The binder covered a surface of exodeoxyribonuclease III from Seriola lalandi dorsalis built largely of β-strands, with hydrophobic side chains to pack against and a strand edge open to backbone pairing. All structures and binding effects described here were computed, and none was measured.

Target sequence: MERIDSSGSLPCGQMERDKNGRWIKIRFTVDKKQWTIMNVYAPNDEVERTQFIRTITHRGKDCDIIMGDFNLKQSTMDVNENCKWRQDMSRTVLQNLLSVNNLCDLWRHQHPKGRDYTRVQSHLGLIKRSRIDLVLVKKMMVGMFNTVRFNLNFLSDHAFIWVGVESKGEERGGVYGILMQTY

Starting minibinder, 71 residues: MSNEERVRKAAEEAAREESEKIREEVGADIKPPQIYVDAFEDGDDYIIDVHVAFPNGNVRLRRIKLPKEDE

Folding the sequences together gives this model.
Amino acid sequence: MERIDSSGSLPCGQMERDKNGRWIKIRFTVDKKQWTIMNVYAPNDEVERTQFIRTITHRGKDCDIIMGDFNLKQSTMDVNENCKWRQDMSRTVLQNLLSVNNLCDLWRHQHPKGRDYTRVQSHLGLIKRSRIDLVLVKKMMVGMFNTVRFNLNFLSDHAFIWVGVESKGEERGGVYGILMQTY
Amino acid sequence: MSNEERVRKAAEEAAREESEKIREEVGADIKPPQIYVDAFEDGDDYIIDVHVAFPNGNVRLRRIKLPKEDE
């Protein structure tokens, strides 16, 4: 289903989507700048996730932001002590996606040694925490973003992720912020 | 409260409302949709566009206008 008008005017935007419901690409224009954002929901299974990341690697060329649930743990800094650390072949394909599309992990860029989490689980009496919801931005655009906040949501075991956009009086577009919620 | 906090909280509340509608529509045992919100400035307002992306690829859009306030 395409964008549907409501009781008010909707923005002039375009949507492109995955048949399997694993990604959606949204394009919208604010003032004179077009934004392209891809929201992803990567598979939980390691093999399926690896193939998924490969398939979207070529779709990131025109994306300013790729964000969503990547369902993978990039480093031991991205999990708490209750998470078991394992090999994950999807890490290599994620790094390739970043390299090919000139993207970086925005939160990790802003907090090189930080620990914060987007998913909280209770399992067998232990609280597991991990950062598996990512905001990937073009490296050249890193300076446009000033806030990445994770806020717990009682309706989900994933946090809301808010990305603040700030204009400093030059080419910035009119976007004020972006929020994502993943189940 | 700063305008950024006002906008973020409005976006979070709208996403929560959409999640609750979806749970009522499809039940708790079906994978819920992803919710994406973009907010931008338009004159004296912030515009908050809530996109509900279903696993089958369908998307619903809801728009909220939030007046700017002095900080």
């Amino acid at each position: 289903m395409e964008r549907i008008d409501s009781s008010g005017s909707l923005p002039c935007g375009q949507m492109e989507r995955d048949k399997n419901g694993r990604w959606i690409k949204i394009r919208f224009t604010v003032d004179k700048k077009q934004w392209t954002i891809m929201n992803v929901y990567a598979p939980n299974d390691e093999v399926e996730r690896t193939q998924f990341i490969r398939t979207i690697t070529h779709r990131g060329k025109d994306c300013d932001i790729i964000m969503g649930d990547f369902n993978l743990k990039q480093s031991t800094m991205d999990v708490n002590e209750n998470c078991k650390w394992r090999q994950d072949m999807s890490r290599t394909v994620l790094q390739n996606l970043l390299s090919v599309n000139n993207l970086c992990d925005l939160w990790r860029h802003q907090h090189p040694k930080g620990r914060d989490y987007t998913r909280v689980q209770s399992h067998l009496g232990l609280i597991k925490r991990s950062r598996i919801d990512l905001v990937l931005v073009k490296k050249m655009m890193v300076g446009m973003f000033n806030t990445v906040r994770f806020n717990l949501n009682f309706l989900s075991d994933h946090a809301f992720i808010w990305v603040g956009v700030e204009s400093k009086g030059e080419e910035r577009g009119g976007v004020y912020g972006i929020l994502m919620q993943t189940y | 409260m700063s305008n950024e906090e006002r906008v973020r909280k409005a976006a979070e509340e709208a996403a929560r409302e959409e999640s609750e509608k979806i749970r009522e529509e499809v039940g708790a045992d079906i994978k819920p949709p992803q919710i994406y919100v973009d907010a931008f400035e338009d004159g004296d307002d912030y515009i908050i566009d809530v996109h509900v992306a279903f696993p089958n690829g369908n998307v619903r859009l809801r728009r909220i206008k939030l007046p700017k306030e002095d900080e």

## Round 1: E41T

E41T gave weaker predicted binding than the starting design. The glutamate, on the binder's first strand, had rested against target Y176. The variant could not be placed reliably, so its contacts offered no explanation.

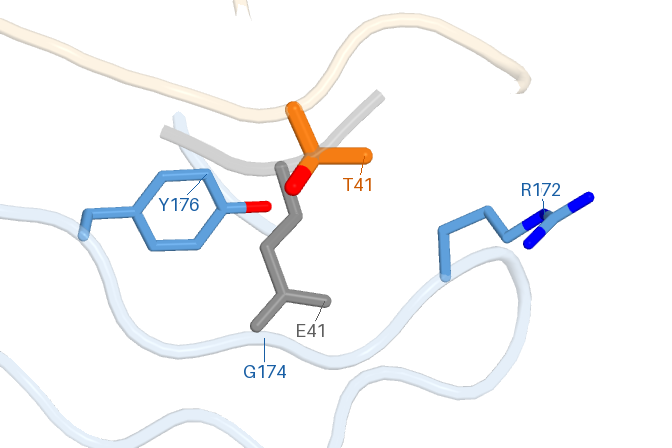
E41T beside target G174 and Y176, with the old side chain gray, the new one orange and target residues blue. The close-ups each come from a single predicted structure, whose polar contacts are dashed; the text follows the consensus of the predictions, so the two can differ.

## Round 2: V7Y and R8K

With V7Y and R8K, predicted binding strength shrank. Both original helix residues had touched target W162, with valine also meeting Y176 and arginine lying near the target's like-charged R149. Tyrosine may have been too bulky, but the new pose was uncertain and neither change was tested alone.

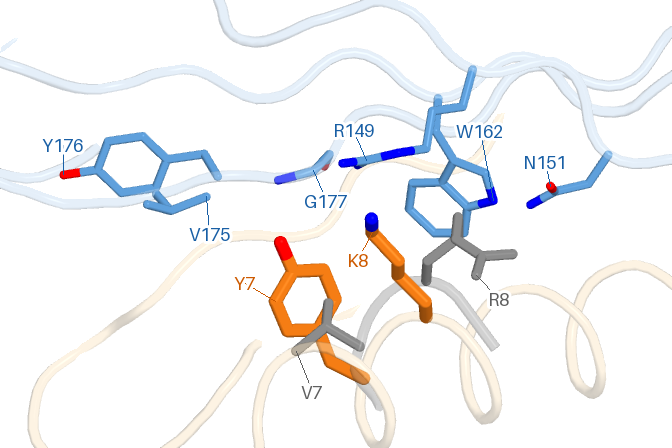
V7Y and R8K with target R149, W162 and Y176.

## Round 3: A39I and Y46V

A39I with Y46V appeared to impair modelled binding. Binder A39 had paired its backbone with target Y176 and G177, while binder Y46, on the second strand, leaned on that same tyrosine. No dependable pose emerged, leaving both crowding and lost aromatic packing as possible causes.

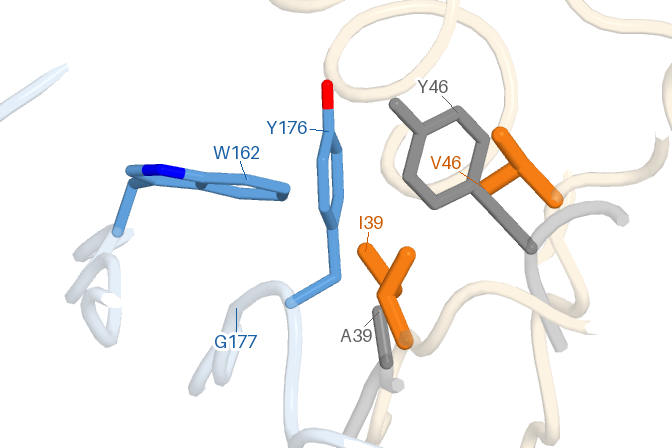
A39I and Y46V with target W162, Y176 and G177.

## Round 4: E12D and I35T

With E12D and I35T, the binder was predicted to hold the target less firmly. Its helical E12 had hydrogen-bonded to target N151 and touched F160 and L179, and its first-strand I35 had paired with target Q181. Shorter side chains may have given up packing, although their placement was unresolved.

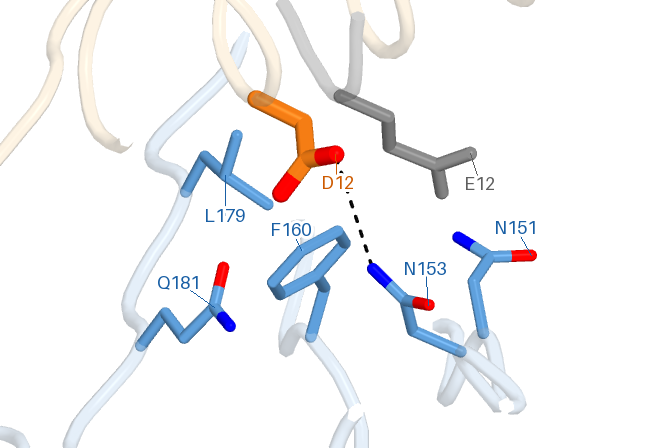
E12D with target N151, F160 and L179.

## Round 5: E41G

Against the current lead, E41G was computed to be about equivalent and was not kept. Packing on target Y176 gave way to backbone hydrogen bonds with target G173 and G174. Glycine's flexibility may have let the new bonds offset the missing side chain.

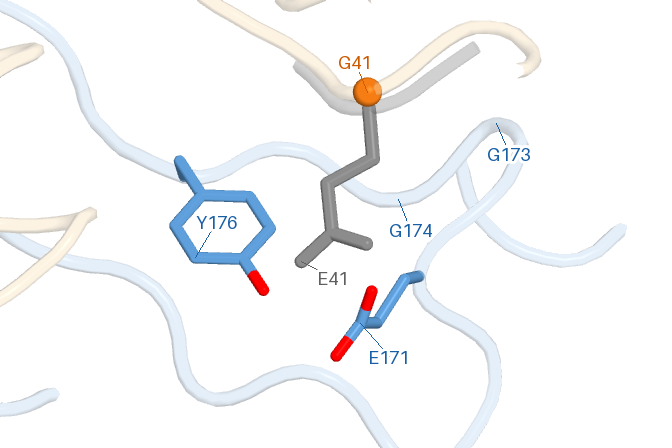
E41G with target G173, G174 and Y176.

## Round 6: P32A and A53G

For the P32A and A53G variant, predicted binding stayed about level. Binder loop position 32 exchanged target Y183 for Y41, while second-strand position 53 lost its contact with target I24. Neither original contact seemed essential, and the lead was unchanged.

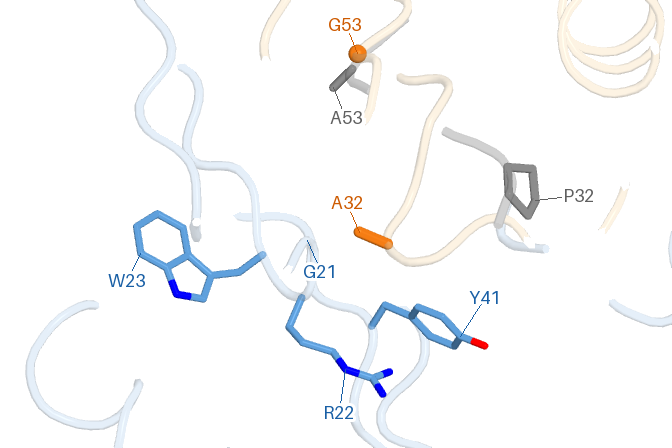
P32A and A53G near target R22, W23 and Y41, with the old binder laid onto the new pose.

## Round 7: H51T

H51T was predicted to impair binding. The histidine, on the binder's second strand, had lain against target M15 and I26. The smaller threonine may have covered these hydrophobic residues less well, though no trustworthy pose confirmed this.

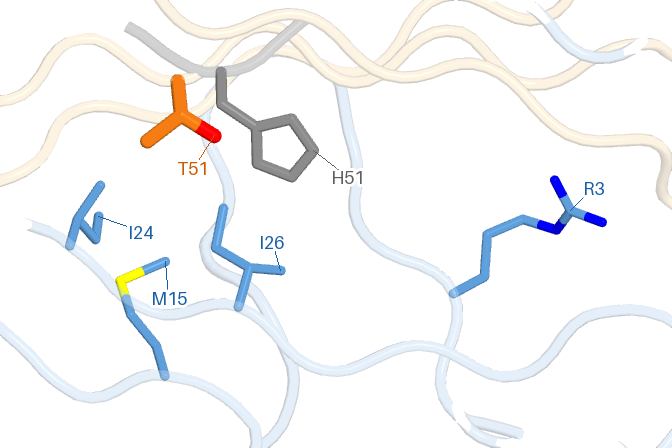
H51T with target M15, I24 and I26.

## Round 8: A39S

With A39S, the modelled binder held the target less firmly. Alanine had hydrogen-bonded to the backbone of target Y176 and G177, whereas serine's contacts could not be established. Serine has the same backbone groups, so the cost may have come from burying its hydroxyl.

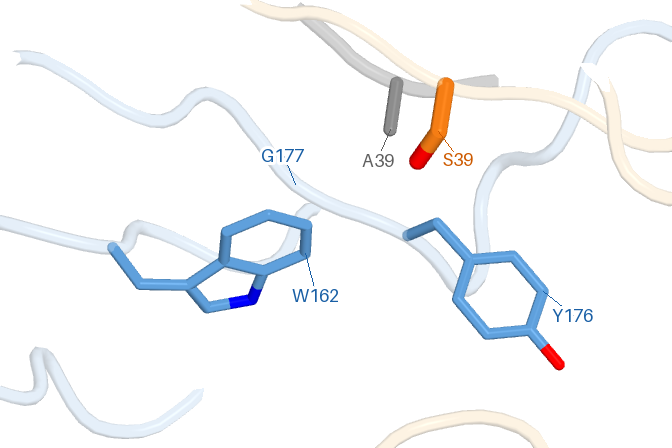
A39S with target W162, Y176 and G177.

## Round 9: N3S and N58S

N3S with N58S roughly matched the current lead in predicted binding and was not adopted. Binder helix position 3 only grazed target Y176 before and after, and third-strand position 58 went from brushing target R17 to brushing M1 and E2. Such marginal contacts probably contributed little.

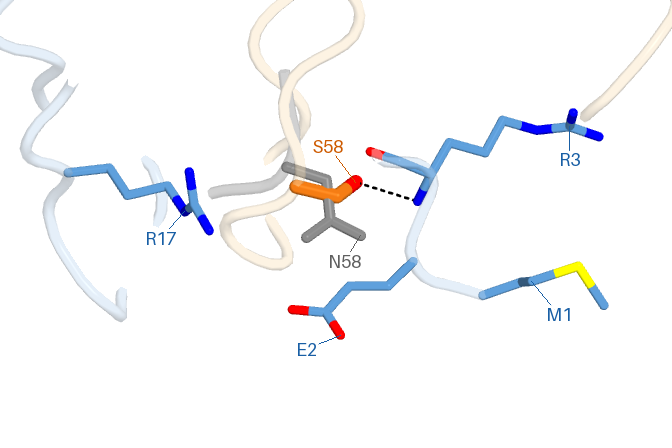
N58S with target M1, E2 and R17.

## Round 10: H51D

For H51D, predicted binding strength fell sharply. The histidine's packing against target M15 and I26 had no reliably modelled replacement. Like threonine, aspartate removed the ring, and its charge beside a hydrophobic patch could explain the larger loss.

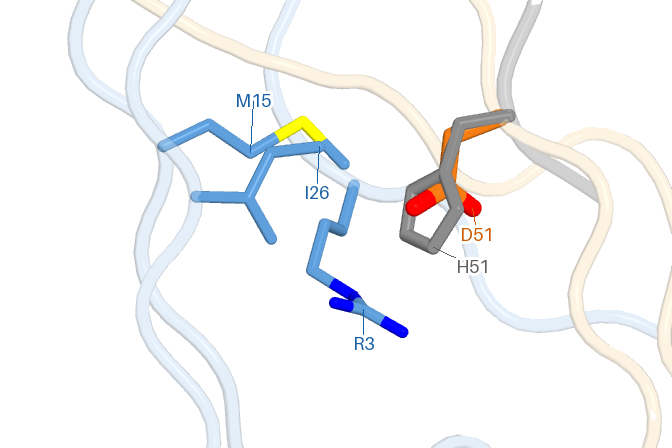
H51D with target R3, M15 and I26, the variant laid onto the earlier design's pose.

## Round 11: E4V and Y36K

E4V with Y36K appeared to impair computed binding severely. The binder's helical E4 had hydrogen-bonded to target T147 and, through its backbone, to Y176. Its first-strand Y36 had sat among target I26, I37 and I178. Burying lysine among isoleucines would be costly, but the paired changes and an uncertain pose left the cause open.

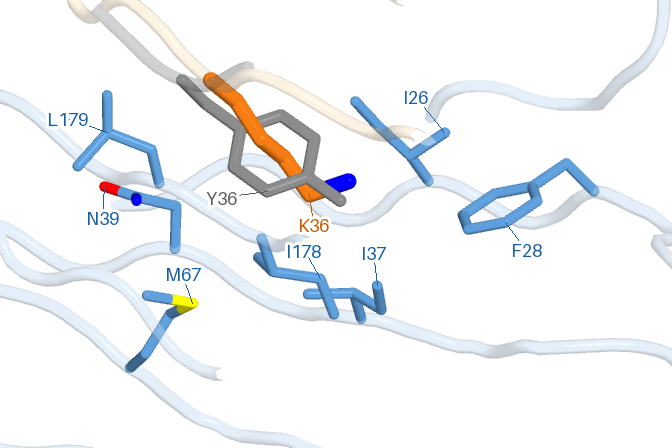
Y36K with target I26, I37 and I178.

## Round 12: V7G and I35T

With V7G and I35T, the binder's predicted hold loosened. Its V7 had packed against target W162 and Y176, and its I35 against target Q181. The variant's position was unclear, but both changes removed nonpolar surface. I35T had now appeared in two weaker variants, though never alone.

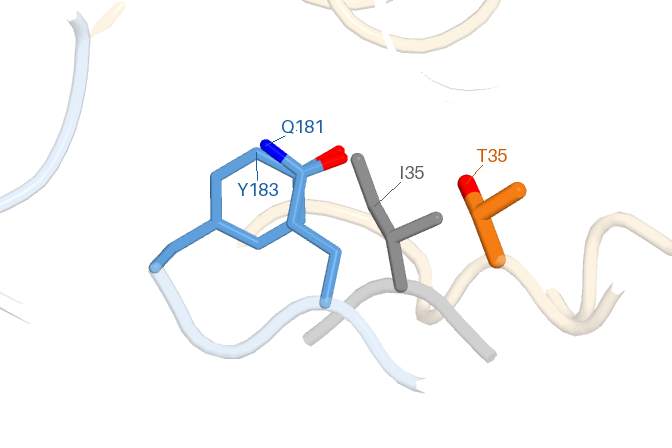
I35T with target Q181 and Y183.

## Round 13: Y36I

Y36I gave far stronger predicted binding than the current lead, still the starting design, and replaced it. Tyrosine had touched target I26, I37 and I178, while isoleucine met I26, N39 and M67. Nearby, binder Q34 traded a hydrogen bond to the backbone of target V40 for packing on N39. A compact, branched hydrophobe probably fitted this site better than a long phenolic side chain.

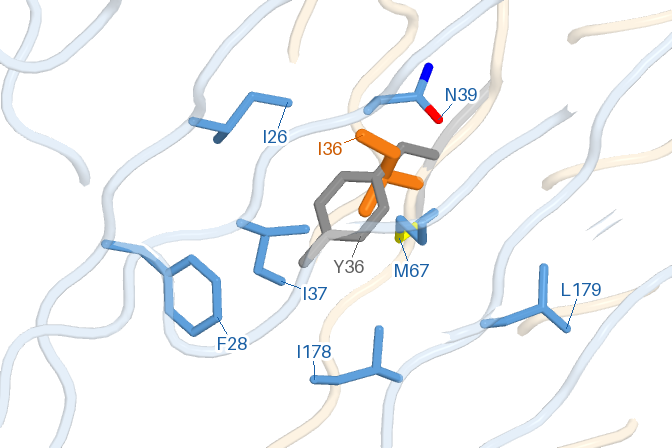
Y36I with target I26, I37, N39, M67 and I178.

## Round 14: A11E and K31Y

With A11E and K31Y, expected binding strength shrank greatly. Binder helix position 11 moved from target L179 to W162, and loop position 31 left target Y41 and Y183 for R17, G21, W23 and I24. The whole pose shifted. Binder E12 gained a salt bridge to target R149, but binder E4 lost its hydrogen bonds to target W162 and Y176. Either a charge at a snug hydrophobic contact or the new aromatic ring could have driven the move.

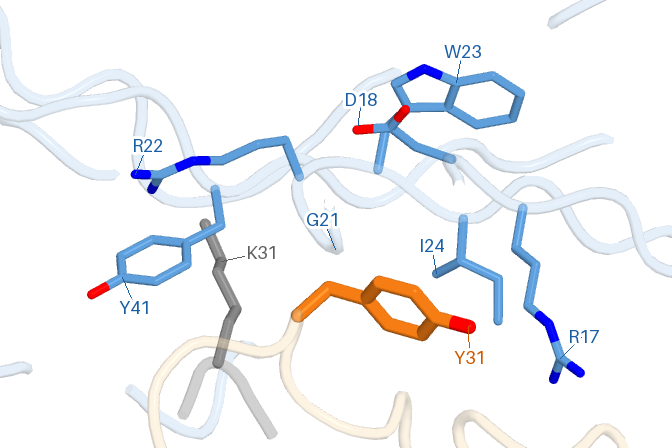
K31Y with target R17, W23, I24 and Y41, the old binder laid onto the new pose.

## Round 15: F40L and F54L

F40L with F54L was predicted to improve binding, and both were carried forward. On the binder's first strand, L40 kept the contact with target V30 and added V175. On the second, L54 made a backbone hydrogen bond to target R17, where phenylalanine had no lasting contact. Binder Q34 and I35 gained hydrogen bonds to target N39, and binder R8 replaced E12 as the partner of target N151. The smaller leucines may have let the sheet settle closer, but their contributions could not be separated.

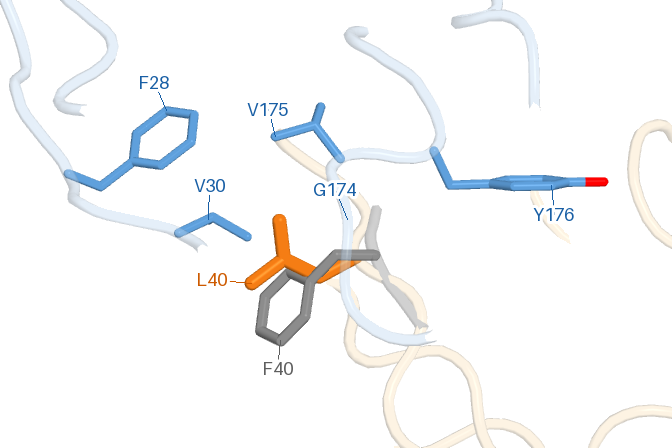
F40L with target F28, V30 and V175.

## Round 16: S19T and E41T

With S19T and E41T, the binder held the target more firmly in the prediction and became the current lead. On the helix, T19 preserved serine's hydrogen bond to target Q181 and added packing on L155, plausibly through its extra methyl group. Binder T41 kept the backbone pairing with target G174 and the Y176 contact that glutamate made by this stage, and added a hydrogen bond to the G174 backbone. Binder P32 and H51 gained packing, while binder R8 lost its bond to target N151.

E41T alone had been unfavorable in round 1. The altered background may have suited it better, or S19T may have outweighed its cost.

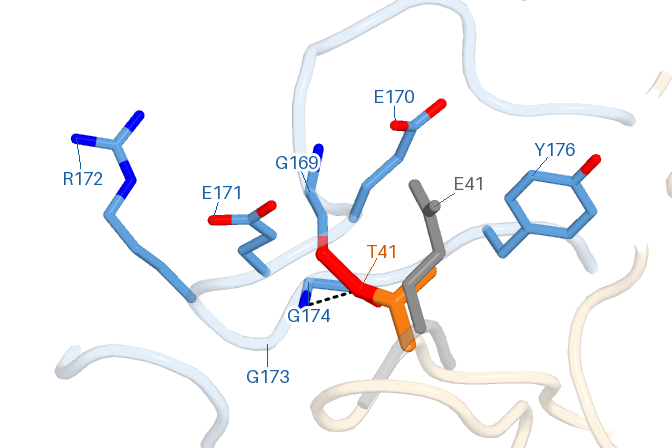
E41T with target G173, G174 and Y176.

## Round 17: R8H and R62M

Against the current lead, R8H with R62M gave far weaker predicted binding. The changes removed like-charge pairings of binder R8 with target R149 and of third-strand R62 with target R3. Histidine still touched target W162, while methionine only skimmed target R3 and S6. Binder E4 gained a salt bridge to target R149, but binder A11 and E12 both lost target L179, and binder K31 approached the target's positive R22. Poorer seating of the helix may have outweighed any electrostatic relief.

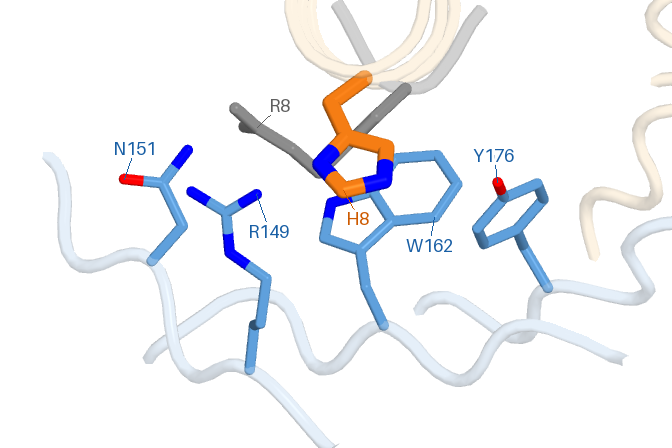
R8H with target R149, W162 and Y176.

## What the target favored

The best design came from round 16 and carried S19T, Y36I, F40L, E41T and F54L. It was predicted to bind far better than the start, with a confidently modelled interface.

Final sequence: MSNEERVRKAAEEAAREETEKIREEVGADIKPPQIIVDALTDGDDYIIDVHVALPNGNVRLRRIKLPKEDE

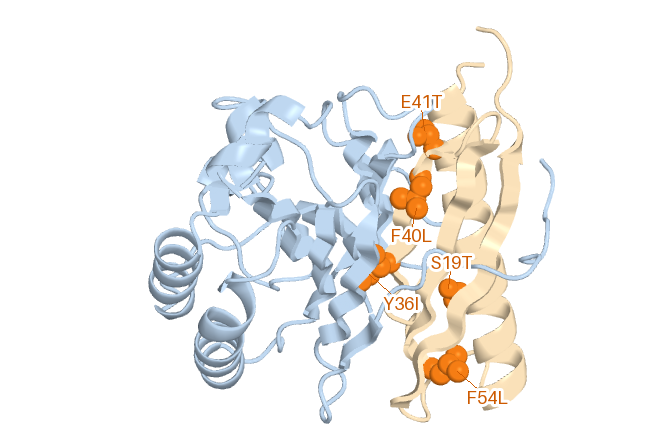
The final complex, with the target pale blue, the binder pale orange and side chains that differ from the start as orange spheres.

The predictions favored a binder strand paired through positions 35, 37, 39 and 41 with the target's edge from G174 to Q181. The clearest preference was for isoleucine at binder position 36, finally lodged against target I24, I26, I37 and N39. Small, nonpolar alanine suited position 39, and a histidine ring at 51 suited target M15 and I26. Leucines at binder positions 40 and 54 and threonines at 19 and 41 were favored as pairs. On the helix, the best design kept E4, V7 and R8 against the target's aromatic W162 and Y176 patch, and its A11 and E12 against target L179.

The predictions argued against serine at binder position 39 and short polar or acidic residues at 51. Less certainly, because the changes came in pairs, they discouraged charge at 11 or 36, large size changes at 7, threonine at 35, and replacing R8 and R62 merely because like charges lay nearby.